# Side-chain replacements in a minibinder against a PucR family regulator

The target was a PucR family transcriptional regulator from an unclassified Streptomyces, possibly a single domain of it.

Target sequence: MSAPSQAPDEYLRELEPALVRKLSAAVERVRGLSPVDRPDRQTVNDAFVQLSSGLRELCEAFSGCGHPGVAGVVRAGWRLLDSPRLPTTSWGDSATRWHLRSLGVETWALLDVATAWEAGR

Starting binder: MTKKEKILEAIQNTDEFDKEYVEGVKKDKDIPKEERKALIKEQGENSELVKDSFKFLLKKVEKEEQ

Predicted starting complex, target first:
Amino acid sequence: MSAPSQAPDEYLRELEPALVRKLSAAVERVRGLSPVDRPDRQTVNDAFVQLSSGLRELCEAFSGCGHPGVAGVVRAGWRLLDSPRLPTTSWGDSATRWHLRSLGVETWALLDVATAWEAGR
Amino acid sequence: MTKKEKILEAIQNTDEFDKEYVEGVKKDKDIPKEERKALIKEQGENSELVKDSFKFLLKKVEKEEQ
Repeated sequence: MSAPSQAPDEYLRELEPALVRKLSAAVERVRGLSPVDRPDRQTVNDAFVQLSSGLRELCEAFSGCGHPGVAGVVRAGWRLLDSPRLPTTSWGDSATRWHLRSLGVETWALLDVATAWEAGR
Repeated sequence: MTKKEKILEAIQNTDEFDKEYVEGVKKDKDIPKEERKALIKEQGENSELVKDSFKFLLKKVEKEEQ
């Protein structure tokens, strides 16, 4: 009887709720960073690993969706995850922060796709 | 917020991040010039893909809410 069962948010709901909460918390921490913030390298690298792993899980979860409203976000996520431009060794800490913000934004975008279908109040 | 409002906010957030990214990377002398250009190009391409998805969802949500 569920009319919108093929919506992207239904696809996300089949994910582990703990994973979604963990990723949302990681995104919130990264959203709090600005270009002028100077968190230490260990903090940045830990967030990078966490968001890369989480974004990969999300992209894999949505890979079978095929929905045009998710396809662009999933492709952008894979492009970022597979980028040959690793910022930690050749670009210094500034490049690492920019990559971390990109990871956060892509993770946020994918979560926003899912939650956009549930916010109908 | 409604579904429509959340999607519009997501598009706005994408645009705002793009502006911050481009202006910040352009000024970041710790990044070699060729790499700054590549980062900006790749970010622009990714943001267009993301916005295409949100725009598609916006269109769908508008039809469903009528």

All structures and effects described here were predicted by computation, and no binding was measured.

## L49A and F54R

The first variant combined L49A and F54R in helix 2, and the predicted effect was neutral, leaving the starting design as the incumbent. The shorter A49 kept contact with target G72 but exchanged R75 and A76 for V73. F54 had rested against target A109, D112 and V113, whereas R54 lay along W108 and A109 and formed a salt bridge with D112. Binder S53 lost its hydrogen bonds to the target backbone, so gains and losses may have cancelled.

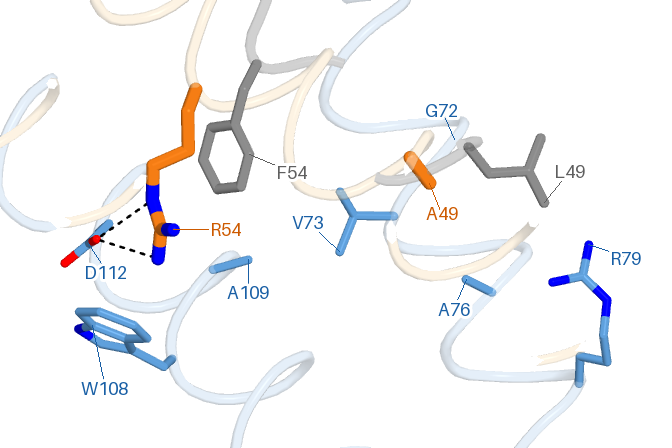
L49A and F54R near target G72, V73, W108 and D112, with old side chains in gray, new ones in orange and target residues in blue. Only one of the repeated predictions is pictured each time, with dashes for its possible hydrogen bonds; some don't hold up in repeat predictions, and the text doesn't count them.

## E42A and Q43G

E42A and Q43G, in helix 2, had a negative predicted effect. Alanine could not keep the salt bridge from E42 to target R85, and the binder docked differently. Q43 had only grazed target S102, but a flexible glycine there may have weakened the helix.

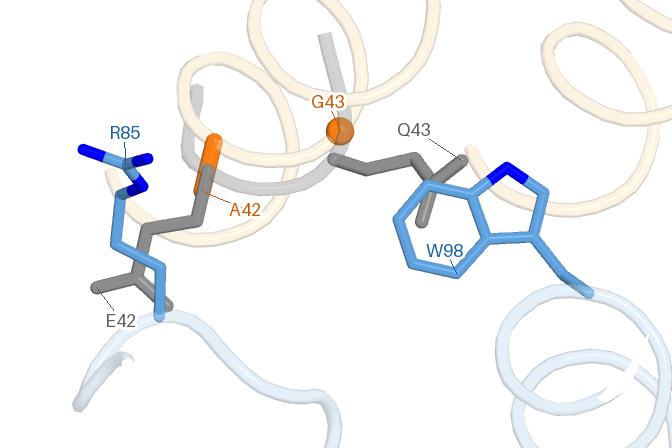
E42A and Q43G with target R85 and W98, the old binder laid onto the new pose.

## M1W and G24V

For M1W with G24V, the predicted effect was negative. The terminal M1 had made no lasting contact, while G24 in helix 1 had just reached target W98. Valine may have crowded that ring, although the variant could not be placed reliably.

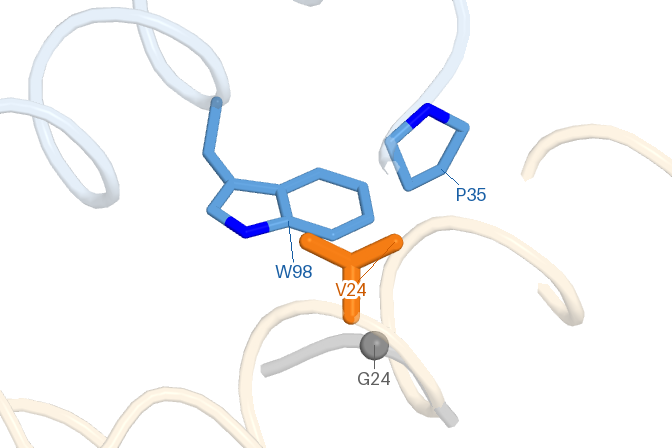
G24V beside target P35 and W98, the variant laid onto the earlier pose.

## T2S and E42R

Introducing T2S and E42R left the prediction essentially unchanged. Position 2, at the binder's tip, stayed uninvolved. R42 gave up the salt bridge to target R85 and only brushed L80, S83, W91 and H99, suggesting that this bridge was dispensable.

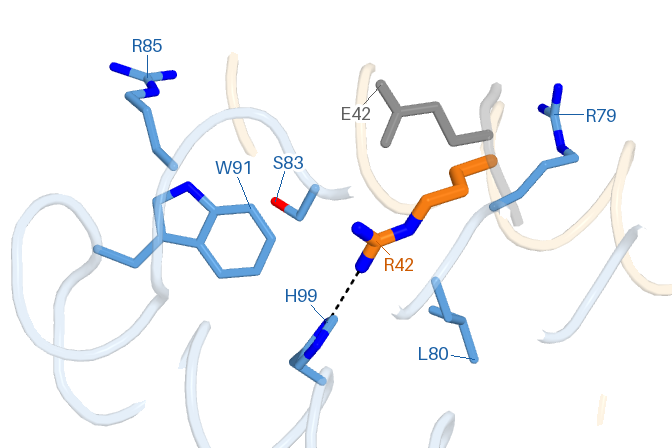
E42R among target L80, S83, R85, W91 and H99.

## D30H and N46F

D30H with N46F had a strongly negative predicted effect, and no dependable pose emerged. The loop residue D30 had been marginal, but N46 in helix 2 had touched target A76 and hydrogen-bonded to R79. A bulky phenyl ring cannot make that bond, which may explain part of the loss.

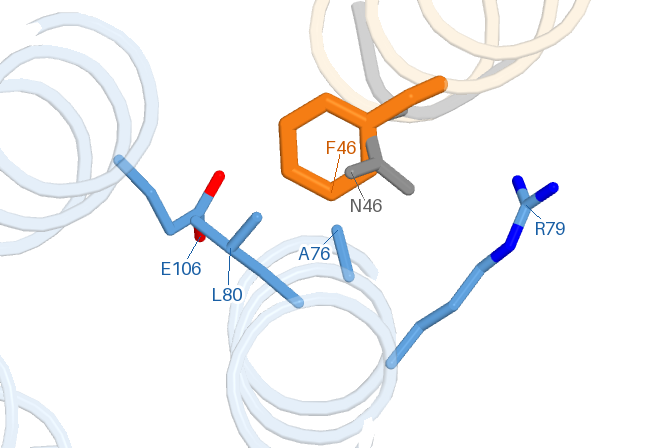
N46F near target A76, R79, L80 and E106.

## V25Q and L49Q

The predicted effect of V25Q and L49Q was negative, with the binder's placement uncertain. V25 in helix 1 had leaned on target W98, and L49 on G72, R75 and A76. Polar amides probably suited these packing sites less well.

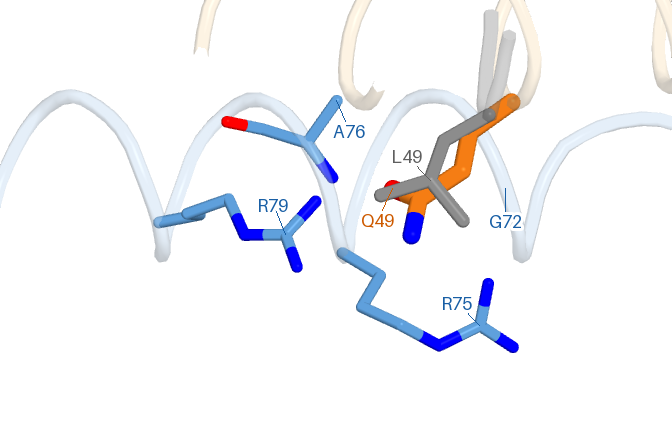
L49Q beside target G72, R75, A76 and R79.

## A38V and S53D

Pairing A38V with S53D in helix 2 gave a strongly negative prediction and no trustworthy complex. A38 had touched target R85, while S53 had sat against G69 and hydrogen-bonded to the backbone of G72 and V73. Burying a charge in that close fit was a plausible cost.

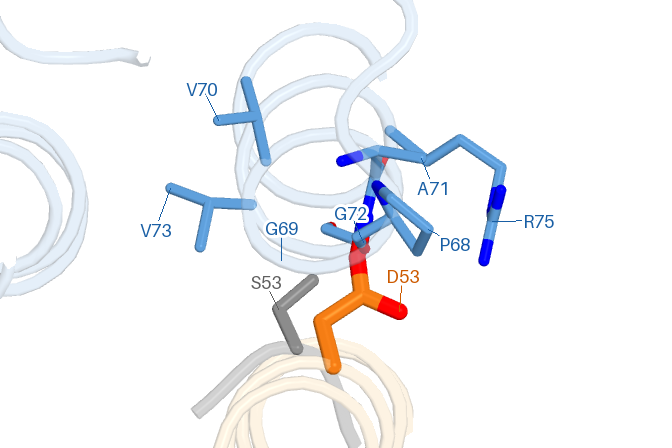
S53D against target G69, G72 and V73.

## V25T and E45L

With V25T and E45L, the predicted effect was negative. T25 lost the contact with target W98, L45 in helix 2 could not preserve the salt bridge to target R79, and the binder adopted another pose. Either loss could have mattered.

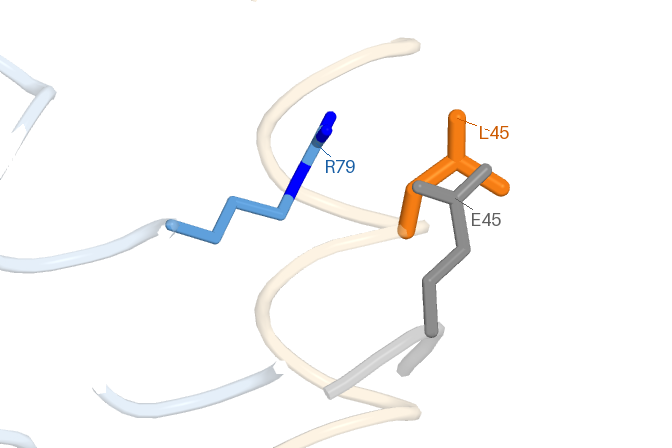
E45L next to target R79.

## S53V and L57P

S53V and L57P were strongly negative in the prediction, which yielded no settled pose. Valine removed the hydrogen-bonding hydroxyl of S53. Proline replaced a leucine that had contacted target G69, V113 and W117, and probably also disrupted helix 2.

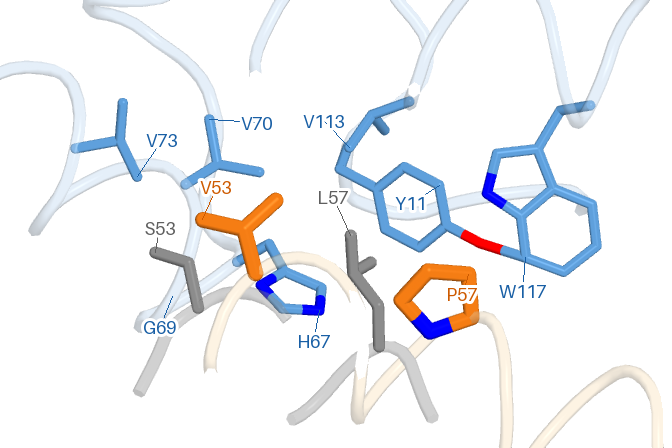
S53V and L57P near target G69, V73, V113 and W117.

## E9F and Q12K

E9F and Q12K, in helix 1, had a positive predicted effect, and this variant became the incumbent. Neither original residue had engaged the target steadily. F9 now lightly touched target W108, K12 remained free, and binder D28 gained a salt bridge to target R38. Aromatic contact may have helped, but so faint a touch did not fully explain the gain.

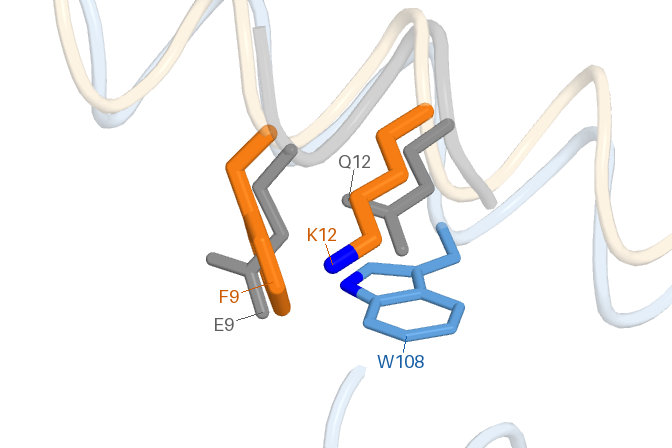
E9F and Q12K with target W108.

## E20W and D28Y

The predicted effect of E20W with D28Y was strongly negative, leaving the pose unresolved. E20 in helix 1 had paired with target R101. D28, in the loop, had paired with target R38 and hydrogen-bonded to S94 and W98. Large neutral rings could replace neither salt bridge.

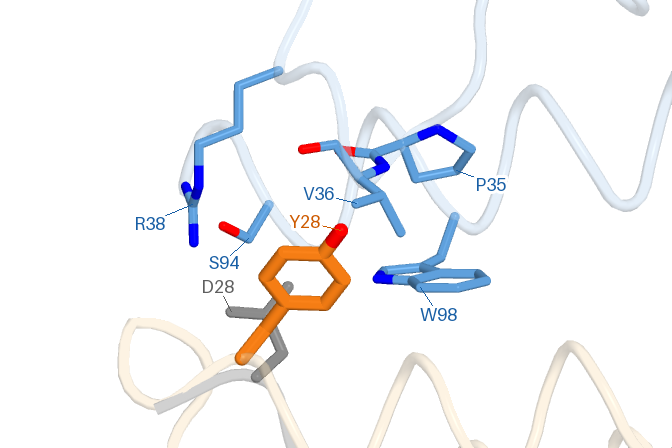
D28Y near target R38, S94 and W98, the variant laid onto the earlier pose.

## E35G and S53M

For E35G and S53M in helix 2, the predicted effect was positive, and both were carried forward. M53 traded serine's hydrogen bonds for a nonpolar pocket formed by target G69, V70, V73, A109 and V113. G35 lost the salt bridge to target R85, and binder E42 and E45 lost their bridges too. Filling the pocket plausibly outweighed these losses, though neither replacement was tested alone.

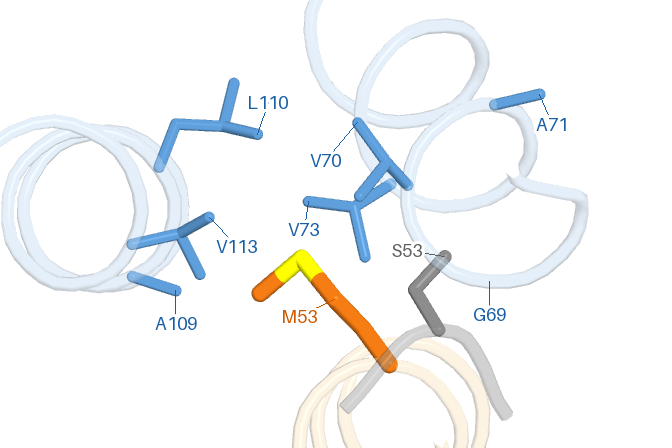
S53M among target G69, V70, V73, A109 and V113.

## N13Y and D30S

N13Y with D30S was predicted to be neutral, so the incumbent stayed. Y13 in helix 1 lost asparagine's contact with target W108, and binder positions 28 and 30 both lost salt bridges to target R38. The contacts did not explain why this cost so little.

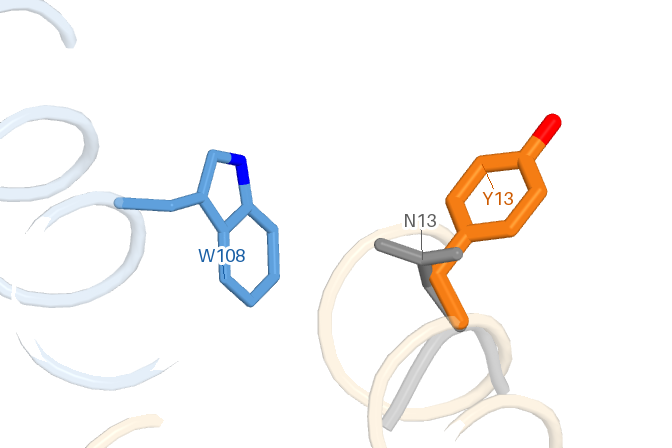
N13Y with target W108.

## D28Q and I31Q

The loop replacements D28Q and I31Q had a strongly negative predicted effect. Q28 still touched target W98 but lacked aspartate's salt bridge and hydrogen bonds. Q31 left target S94 and A95, where isoleucine had nestled. The binder shifted, suggesting that this loop had helped anchor it.

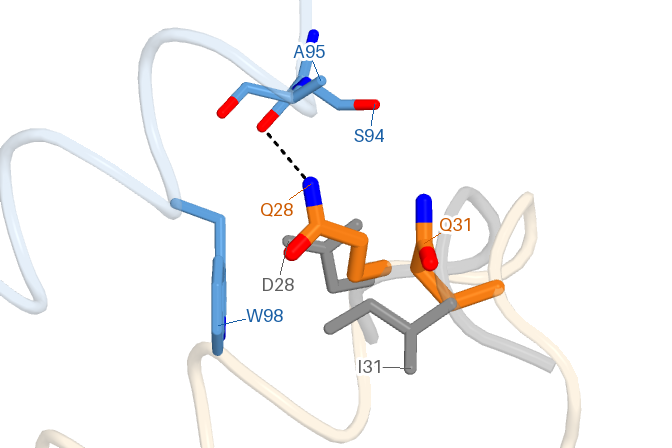
D28Q and I31Q with target S94, A95 and W98, the old binder laid onto the new pose.

## G35F and L57N

G35F and L57N made little predicted difference and were not kept. F35 met target W91 more fully than glycine had. N57 lost leucine's contact with target V113 but retained W117 and hydrogen-bonded to H67. Losses elsewhere, including the bond from binder D28 to target S94, may have offset the gains.

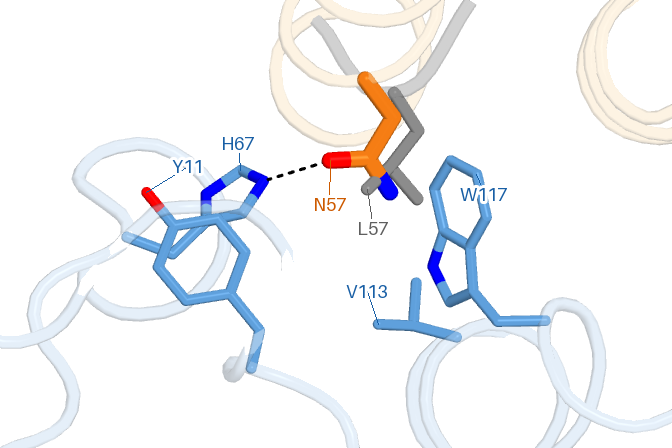
L57N near target H67, V113 and W117.

## A10Y and G24I

Combining A10Y and G24I in helix 1 had a strongly negative predicted effect, with no credible docking. A10 had sat against target W108, and G24 near W98. As with G24V, larger side chains may have lacked room beside a tryptophan.

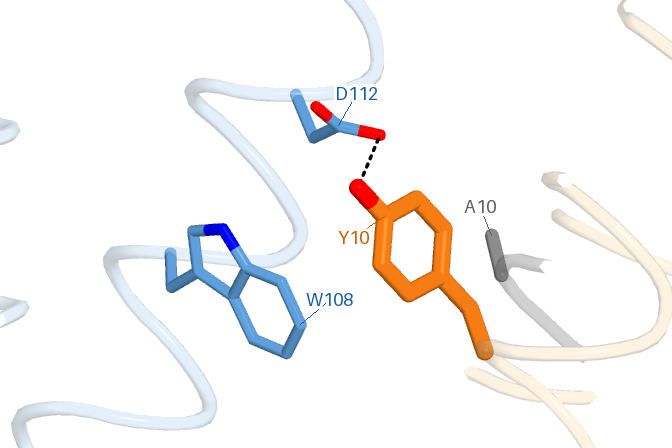
A10Y beside target W108 and D112.

## D28N and E42D

For D28N and E42D, the predicted effect was strongly negative and the pose indeterminate. E42 had by then only skimmed target R79 and L80, whereas D28 had held R38, S94 and W98. Losing the carboxylate at position 28 was therefore the likelier cause, consistent with the other replacements there.

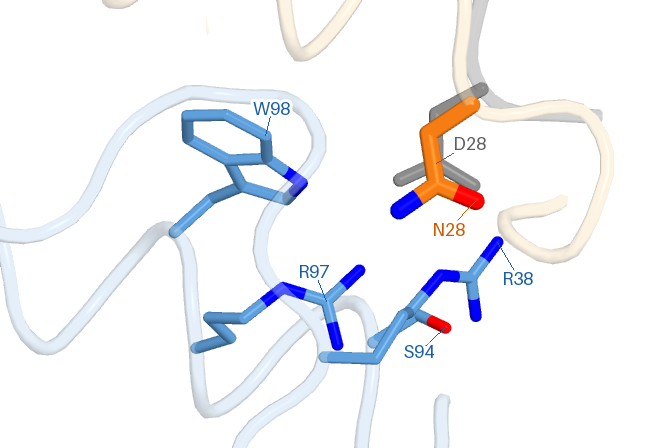
D28N among target R38, S94, R97 and W98.

## M53L and F54R

M53L with F54R had a positive predicted effect and became the incumbent. L53 kept methionine's pocket contacts except target A109. R54 gave up phenylalanine's contacts with target W108 and V113, retained A109 and formed a salt bridge with D112. Since F54R had been neutral alongside L49A, any benefit from arginine may have depended on its neighbours.

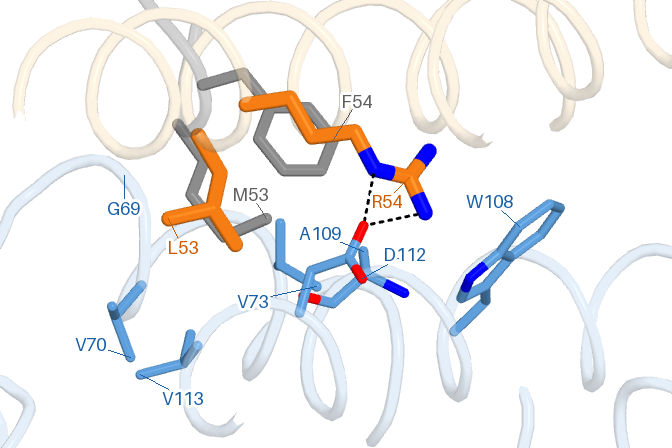
M53L and F54R near target V70, V73, A109, D112 and V113.

## The resulting design

The best design carried E9F, Q12K, E35G, S53L and F54R. Their combined predicted effect relative to the start was strongly positive, and the interface was modelled with confidence.

Final binder: MTKKEKILFAIKNTDEFDKEYVEGVKKDKDIPKEGRKALIKEQGENSELVKDLRKFLLKKVEKEEQ

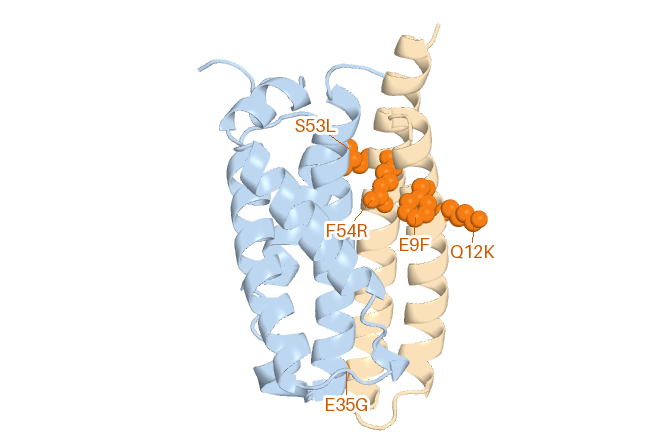
The whole final complex, with the target pale blue, the binder pale orange and side chains that differ from the start as orange spheres.

## What this target wanted from a binder

On helix 2, the predictions favored leucine or methionine at position 53, filling the pocket lined by target G69, V70, V73 and V113. Next to L53, arginine at 54 complemented target D112. On helix 1, they favored an aromatic F9 and a small A10 by target W108, a nonpolar V25 against W98, and an acidic E20 facing R101. In the loop, they favored aspartate at 28 for target R38, S94 and W98, with a hydrophobic I31 over A95. Salt bridges to target R85 appeared expendable.

The predictions disfavored variants that replaced binder D28, added bulk at 10, 24 or 46, made 25 or 31 polar, or placed glycine at 43, aspartate at 53 or proline at 57. Because replacements always came in pairs, these preferences for individual positions remained inferences.